The starting design is a 119-residue nanobody (VHH), modelled with its CDR loops and part of its framework against an acidic helix of the target, a rhodanese-like domain-containing protein from a Sphingobacteriaceae bacterium.

Target sequence: MKNRNGMLMLTVAFSLILLSNCQSQTNNKQEVEPQKNEIMKNKEIIVDVRSPEEWEFDGHADCSVNYPLDEIQDKVEDLKKYDHIVLVCRSGNRAGVAKRILEQAGLKNVENKGPWQNAVCPN

Starting design: QVQLVESGGGLVQAGGSLRLSCGASGTIPSSYVRGWYRQASGKQRELVASINGDGRTIYADSVKGRFTISRDNAKNTVYLQMNSLKPEDTAVYYCKASDIPVPDGDEYWGQGTQVTVSS

In silico complex, binder last:
């Protein structure tokens, strides 16, 4: 937990702060939602490209989102917002296809982690 | 060896109801996931509703509250009750049976039945 800064700015130990942050403005906040390019650059998304039935009925990593392989091309713009994209499926084959699609669309930090059970949700 | 056959499609006015049935020409284990998909002209096939061997169901957001999937294992038949139909529900409806989560498991599709909802 913790970091941050804000907003407010101001004052406080923020000092050490914080330098870059708020700034977003670039300037300050509130903190939890340090929602600028920098925040998205530090974010990882775990994308499960299996069918909705597989994701729902066979189980999935709690932190994953289900973007089935057939739909992954339509998600390119949403995925550009993340610093690291982890792809999983049943065995890795569909994740491999999805990785090629995303890389051809210009995404750079795309990892095929194979079976969905290999996904590790961040604490 | 297993063939799925849909029936119950047709032309209906908006607000109306239809009941689709999916029969099978062979035995499908009760553990298989059974589902309904649809494909409107010029669009990708999408999940409408699915039911697993334990009776848990999934519905597409666009049909929740209007459609109900059910199965009768003794008759090896799956049903889709479609109420409050909208023109946007116009599509070819396919039934599916699959052995999730078995890798490379069985997957069977029907030939489809047309549902047309007039405005």
């Amino acid at each position: 937990m913790k970091n941050r800064n804000g907003m407010l700015m101001l004052t406080v130990a923020f000092s050490l702060i914080l330098l870059s942050n708020c700034q977003s403005q670039t300037n300050n906040k509130q903190e939890v939602e340090p929602q600028k390019n920098e925040i998205m650059k530090n974010k990882e998304i775990i994308v499960d490209v299996r069918s909705p039935e597989e994701w729902e009925f066979d189980g999935h990593a709690d932190c994953s989102v289900n973007y089935p392989l057939d739909e992954i091309q339509d998600k390119v713009e949403d995925l550009k917002k993340y610093d690291h994209i982890v792809l999983v499926c049943r065995s890795g084959n569909r994740a491999g296809v999805a990785k090629r699609i995303l890389e051809q669309a210009g995404l750079k930090n795309v990892e095929n982690k194979g079976p969905w059970q290999n996904a590790v949700c961040p604490n | 060896q297993v063939q799925l056959v849909e029936s119950g499609g047709g032309l209906v006015q908006a607000g109306g109801s239809l009941r689709l049935s999916c029969g099978a020409s062979g035995t499908i284990p009760s553990s298989y996931v059974r589902g309904w998909y649809r494909q409107a002209s010029g669009k990708q096939r999408e999940l409408v509703a699915s039911i697993n061997g334990d009776g848990r169901t999934i519905y597409a957001d666009s049909v929740k509250g209007r459609f109900t999937i059910s199965r009768d294992n003794a008759k090896n038949t799956v049903y889709l009750q479609m109420n409050s139909l909208k023109p946007e529900d116009t599509a070819v409806y396919y039934c599916k049976a699959s052995d999730i989560p078995v890798p490379d498991g069985d997957e069977y599709w029907g030939q489809g039945t047309q549902v047309t909802v007039s405005s």

Numbering is sequential along each chain, not by an antibody scheme. Binder residues V33, S50, N52, R56 and I58 gather around the ring of target F57. Target E53 takes hydrogen bonds from binder Y37 and S50 and a salt bridge from K96. In CDR3, I100 lies against target E53 and E54, and P101 makes a backbone hydrogen bond to target R90. Every structure and outcome here is computed, not measured in an assay.

The first variant changes N to I at position 52, in CDR2, and is predicted to underperform the starting design. The asparagine rests against target F57, whereas with isoleucine the binder finds no reliable placement. A hydrophobic side chain might seem a natural partner for phenylalanine, but the shape or polarity of asparagine may matter more. The starting design remains the current lead.

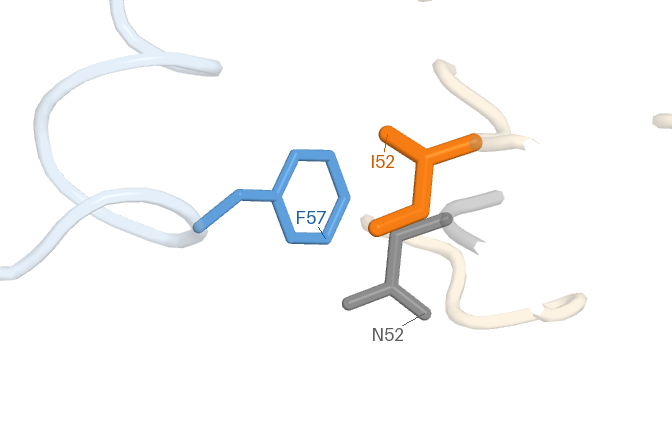
N to I at position 52 beside target F57, with the old side chain gray, the new one orange and target residues blue. Only one of the repeated predictions is pictured each time, with dashes for its possible hydrogen bonds; the description keeps to bonds found in a majority of the models.

Per the model, N to L at position 52 probably impairs recognition of the target severely. The contact with target F57 again gives way to an uncertain pose. Leucine branches farther from the backbone than isoleucine, so beta branching alone is unlikely to be the trouble; both substitutions remove a polar amide.

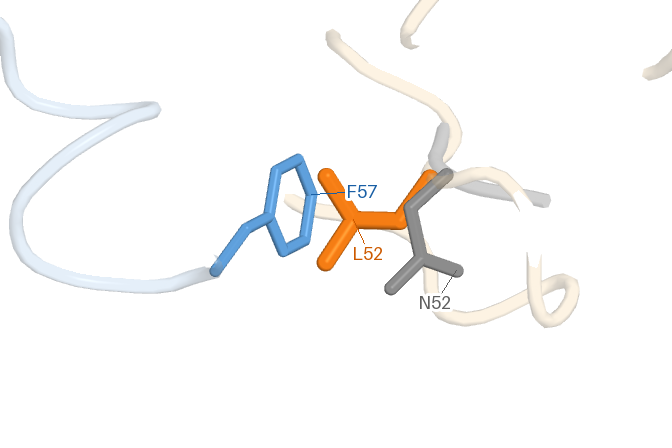
N to L at position 52, with target F57.

With Y to W at position 32 and P to G at position 101, the predicted hold on the target tightens. Neither aromatic residue at 32, in CDR1, keeps steady contact with the target. G101 loses the proline's backbone hydrogen bond to target R90, while neighboring I100 now reaches target F57. Glycine may let CDR3 settle differently, though neither substitution is tested alone. Both enter the current lead.

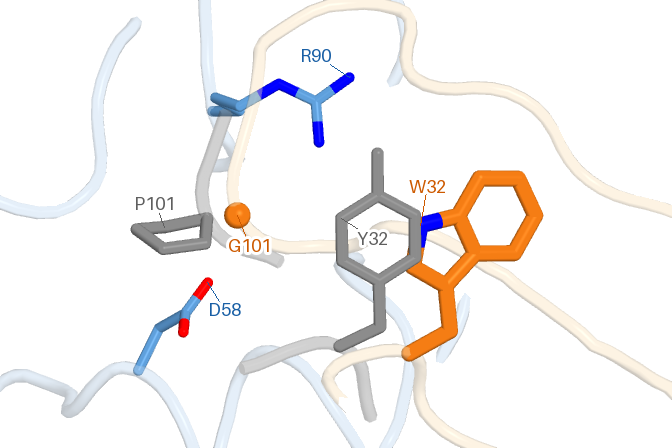
P to G at position 101 and Y to W at position 32, with target D58 and R90.

Taken together, R to N at position 56 and I to T at position 100 appear to disfavor binding in the model. Binder R56 lies against target F57, which the shorter asparagine only grazes. T100 keeps target E54 and gains a backbone hydrogen bond to R90, but lets go of E53 and F57. Both substitutions uncover the target's ring, a plausible shared cost, and neither is kept.

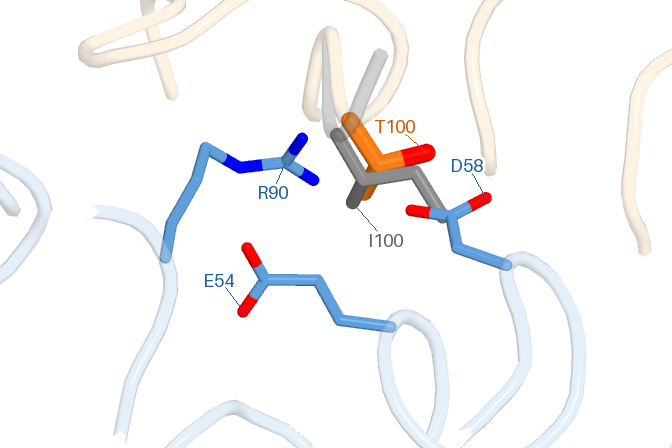
I to T at position 100, with target E54, D58 and R90.

For predicted binding, I to D at position 100 is strongly detrimental. Isoleucine spans target E53, E54 and F57; with aspartate, no dependable pose emerges. The likely reason is that nonpolar packing is lost while a negative charge arrives beside two glutamates.

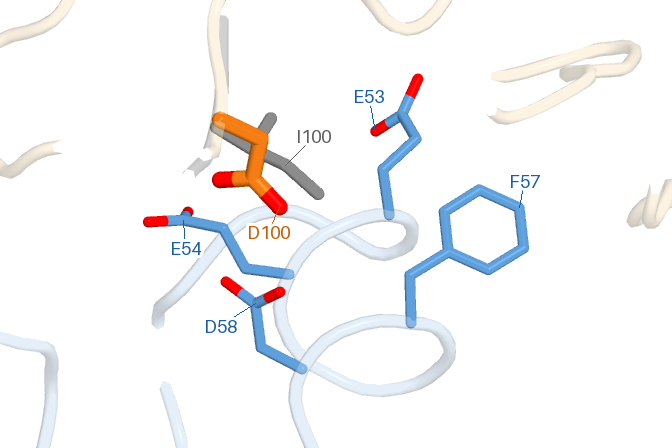
I to D at position 100, with target E53, E54, F57 and D58.

The variant with P to D at position 103, in CDR3, roughly matches the current lead in the prediction. Proline only brushes target R90, while aspartate settles against it and hydrogen bonds to target S91. Elsewhere, binder S50 gains contact with target F57, and binder Q44 loses a hydrogen bond to the backbone of target D70. Gains and losses may cancel, and the lead stays as it is.

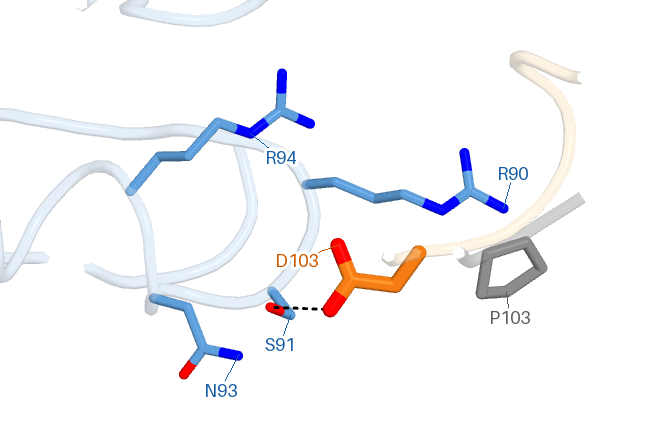
P to D at position 103, with target R90, S91, N93 and R94.

In the model, P to A at position 103 probably leaves recognition of the target intact. Alanine skims target R90 just as proline does, suggesting that the rigid ring contributes little here. The current lead keeps P103.

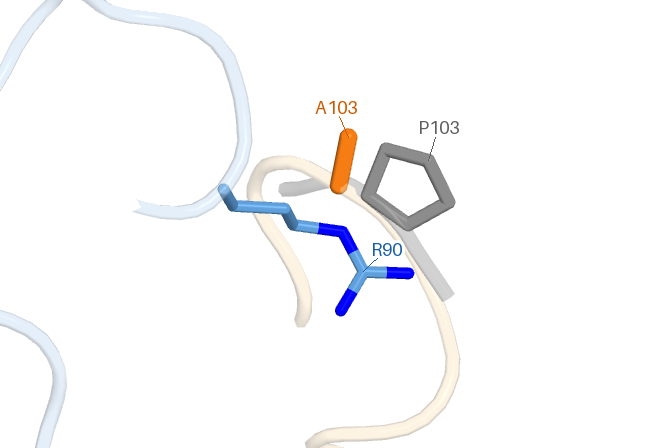
P to A at position 103, with target R90.

With D to E at position 54, I to V at position 58, P to D at position 103 and E to K at position 107, the modelled hold tightens. Binder position 54 has no lasting target contact either way. V58 keeps target E56 and F57 but leaves E53, and K107 comes just within reach of target D70. D103 meets target R90 and S91 as it did before, this time adding a salt bridge to R94.

The surroundings shift too. Binder S50 trades target E53 for F57, binder K96 presses against target E53, and G101 gains a backbone hydrogen bond to target R90, while binder Q44 loses its bond to target D70. Better charge matching may contribute, but D103 alone made no clear difference, and no single substitution can take the credit. All four pass into the current lead.

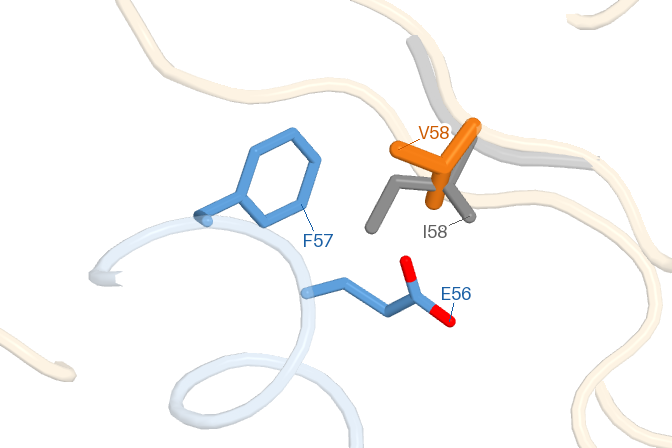
I to V at position 58, with target E56 and F57.

Taken on its own, V to I at position 33 appears to disfavor predicted binding. This CDR1 residue touches target E53 and F57 in either form, but binder I100 loses its contact with target F57. The added carbon may crowd a space the two loops share. V33 stays.

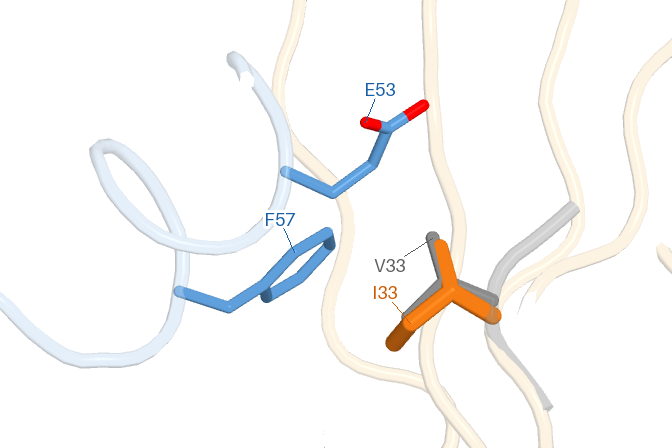
V to I at position 33, with target E53 and F57.

For modelled binding, G to K at position 101 together with D to P at position 103 is detrimental. K101 keeps the backbone hydrogen bond to target R90 and adds a salt bridge to target D58. P103 still leans on target R90 but gives up the bonds to S91 and R94. The new charge pair apparently does not repay the loss of the aspartate, of glycine's flexibility, or of both. The lead is unchanged.

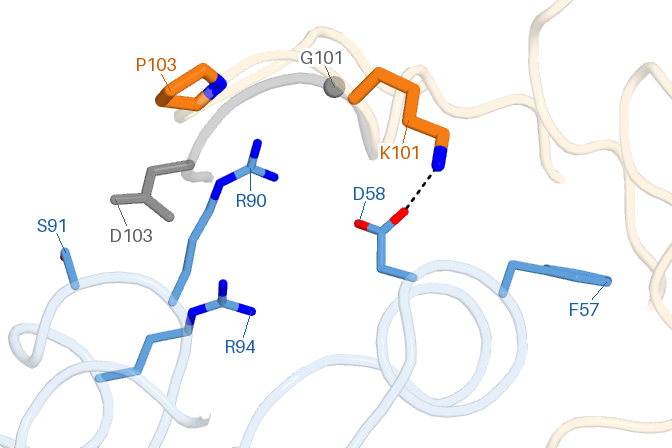
G to K at position 101 and D to P at position 103, with target F57, D58, R90, S91 and R94.

The variant with S to A at position 98, in CDR3, is computed to outperform the current lead. Serine has only a glancing contact with target E53 and alanine has no steady contact, so the interface does not explain the gain. An effect on the loop's own packing is possible. A98 is carried forward.

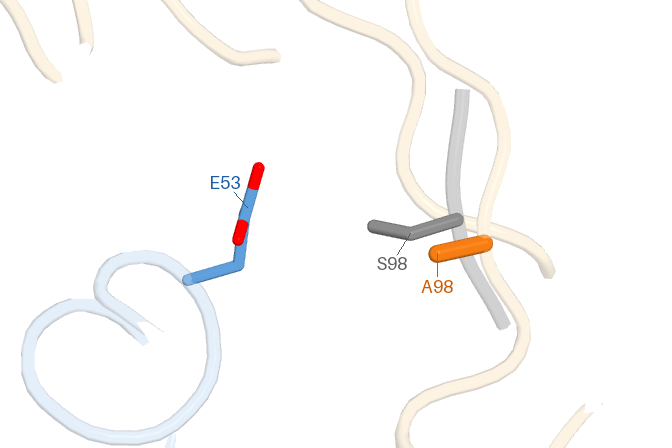
S to A at position 98, with target E53.

Per the model, I to S at position 100 probably impairs recognition greatly. Isoleucine covers target E53, E54 and F57 and by now also makes a backbone hydrogen bond to R90. Serine merely grazes target S51 and E53, and seems too small and polar to fill the space. A new salt bridge from binder K107 to target D70 does not compensate.

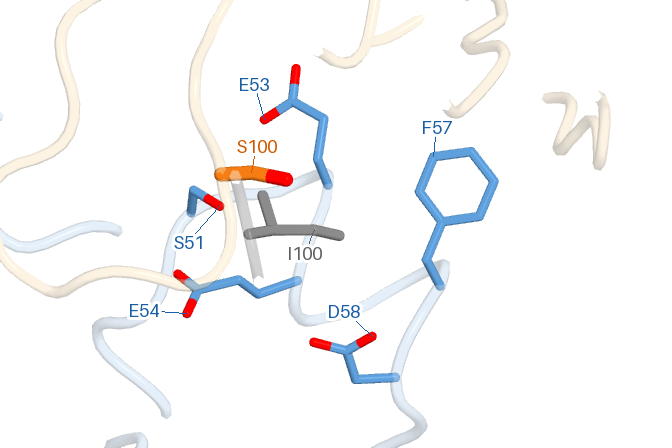
I to S at position 100, with target S51, E53, E54, F57 and D58.

With N to D at position 52, T to L at position 57, I to F at position 100 and D to R at position 103, the predicted hold loosens sharply. In the lead, binder N52 and I100 both meet target F57, binder T57 brushes it, and D103 forms salt bridges with target R90 and R94. The variant has no trustworthy pose to compare. Arginine facing those arginines could be repelled, and phenylalanine could be too bulky, but the effects cannot be separated. None is retained.

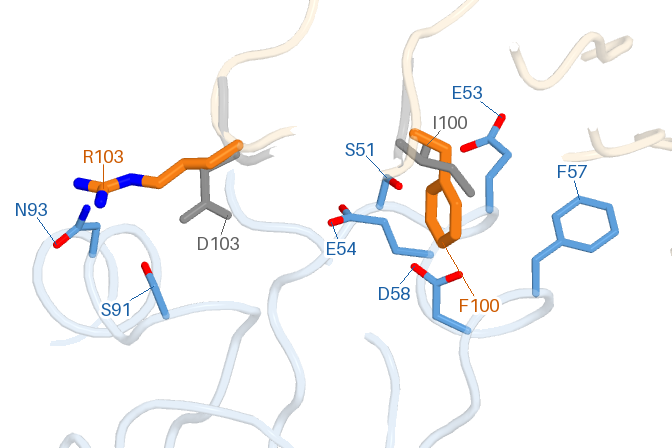
I to F at position 100 and D to R at position 103, with target residues including E53, E54, F57 and S91.

By itself, S to R at position 50 appears to disfavor binding heavily in the prediction. The CDR2 serine touches target F57; arginine keeps that contact and adds salt bridges to target E53 and E56. However, binder Y37 loses its packing against target E53, binder L47 leaves target P52, and binder R56 loses its hydrogen bond to the backbone of target F57. The long side chain may satisfy nearby charges at the price of displacing its neighbors.

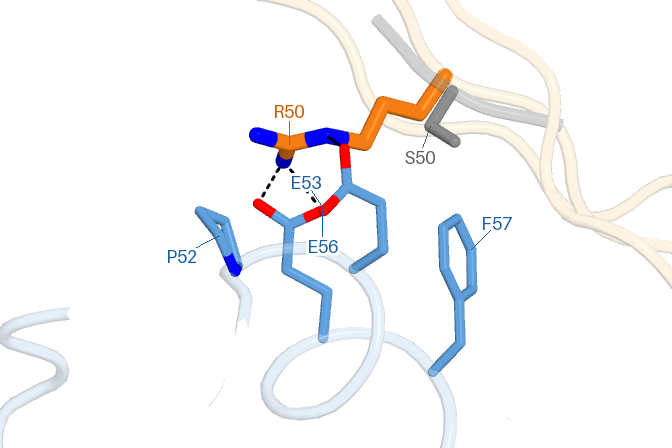
S to R at position 50, with target P52, E53, E56 and F57.

For computed binding, I to R at position 100 is highly detrimental. The fit against target E53, E54 and F57 is replaced by no convincing pose. Positive charge might look suited to this acidic patch, yet arginine, aspartate and serine all fare badly, which suggests that the site depends on compact nonpolar packing.

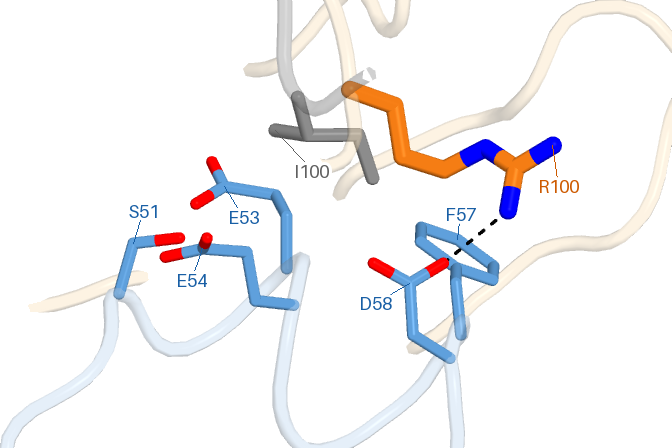
I to R at position 100, with target S51, E53, E54, F57 and D58.

The variant with N to Y at position 52 is predicted to fall far below the current lead. Tyrosine could in principle stack on target F57, where asparagine sits, but the binder cannot be placed with confidence. As with isoleucine and leucine, a larger, less polar side chain seems a poor replacement for the amide.

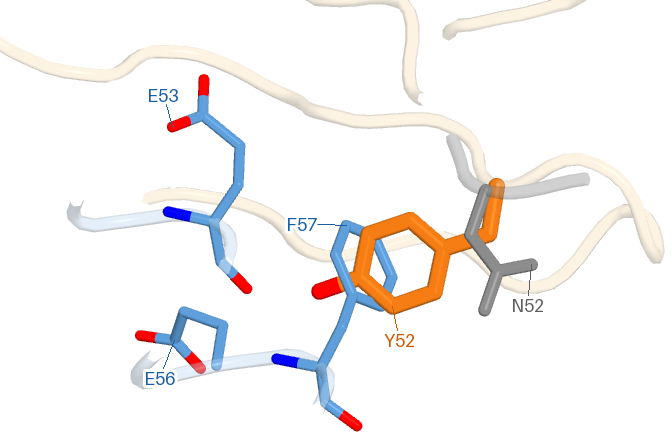
N to Y at position 52, with target E53, E56 and F57.

The best design overall is the lead reached with S to A at position 98, which also carries W32, E54, V58, G101, D103 and K107. It is predicted to bind far better than the start, with moderate confidence in the modelled interface.

Final design: QVQLVESGGGLVQAGGSLRLSCGASGTIPSSWVRGWYRQASGKQRELVASINGEGRTVYADSVKGRFTISRDNAKNTVYLQMNSLKPEDTAVYYCKAADIGVDDGDKYWGQGTQVTVSS

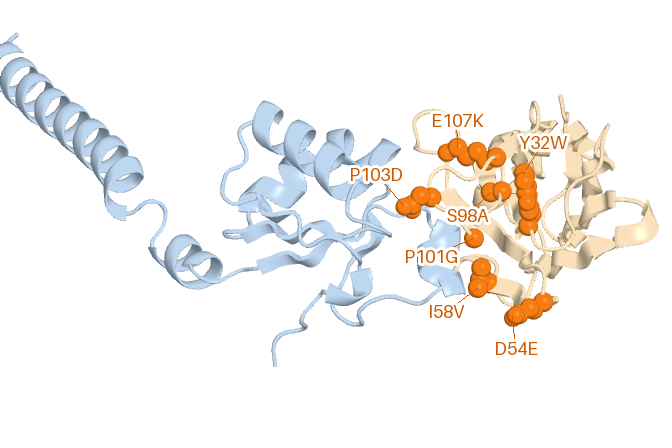
The whole final complex, with the target pale blue, the binder pale orange and side chains that differ from the start as orange spheres.

The predictions favor a binder that closely surrounds target F57, using V33, S50, N52, R56, V58 and I100. Single substitutions give the clearest preferences: isoleucine at 100, the small amide of asparagine at 52, serine over arginine at 50, and valine over isoleucine at 33. Beside this cluster, target E53 is held by a hydrogen bond from binder Y37 and a salt bridge from K96, although neither position is varied.

In CDR3, the predictions favor alanine at 98 and, in combination with other substitutions, glycine at 101 and an aspartate at 103 that faces target R90, S91 and R94. They disfavor charged or small polar residues at 100, larger hydrophobic or aromatic residues at 52, and new salt bridges that come at the expense of existing contacts.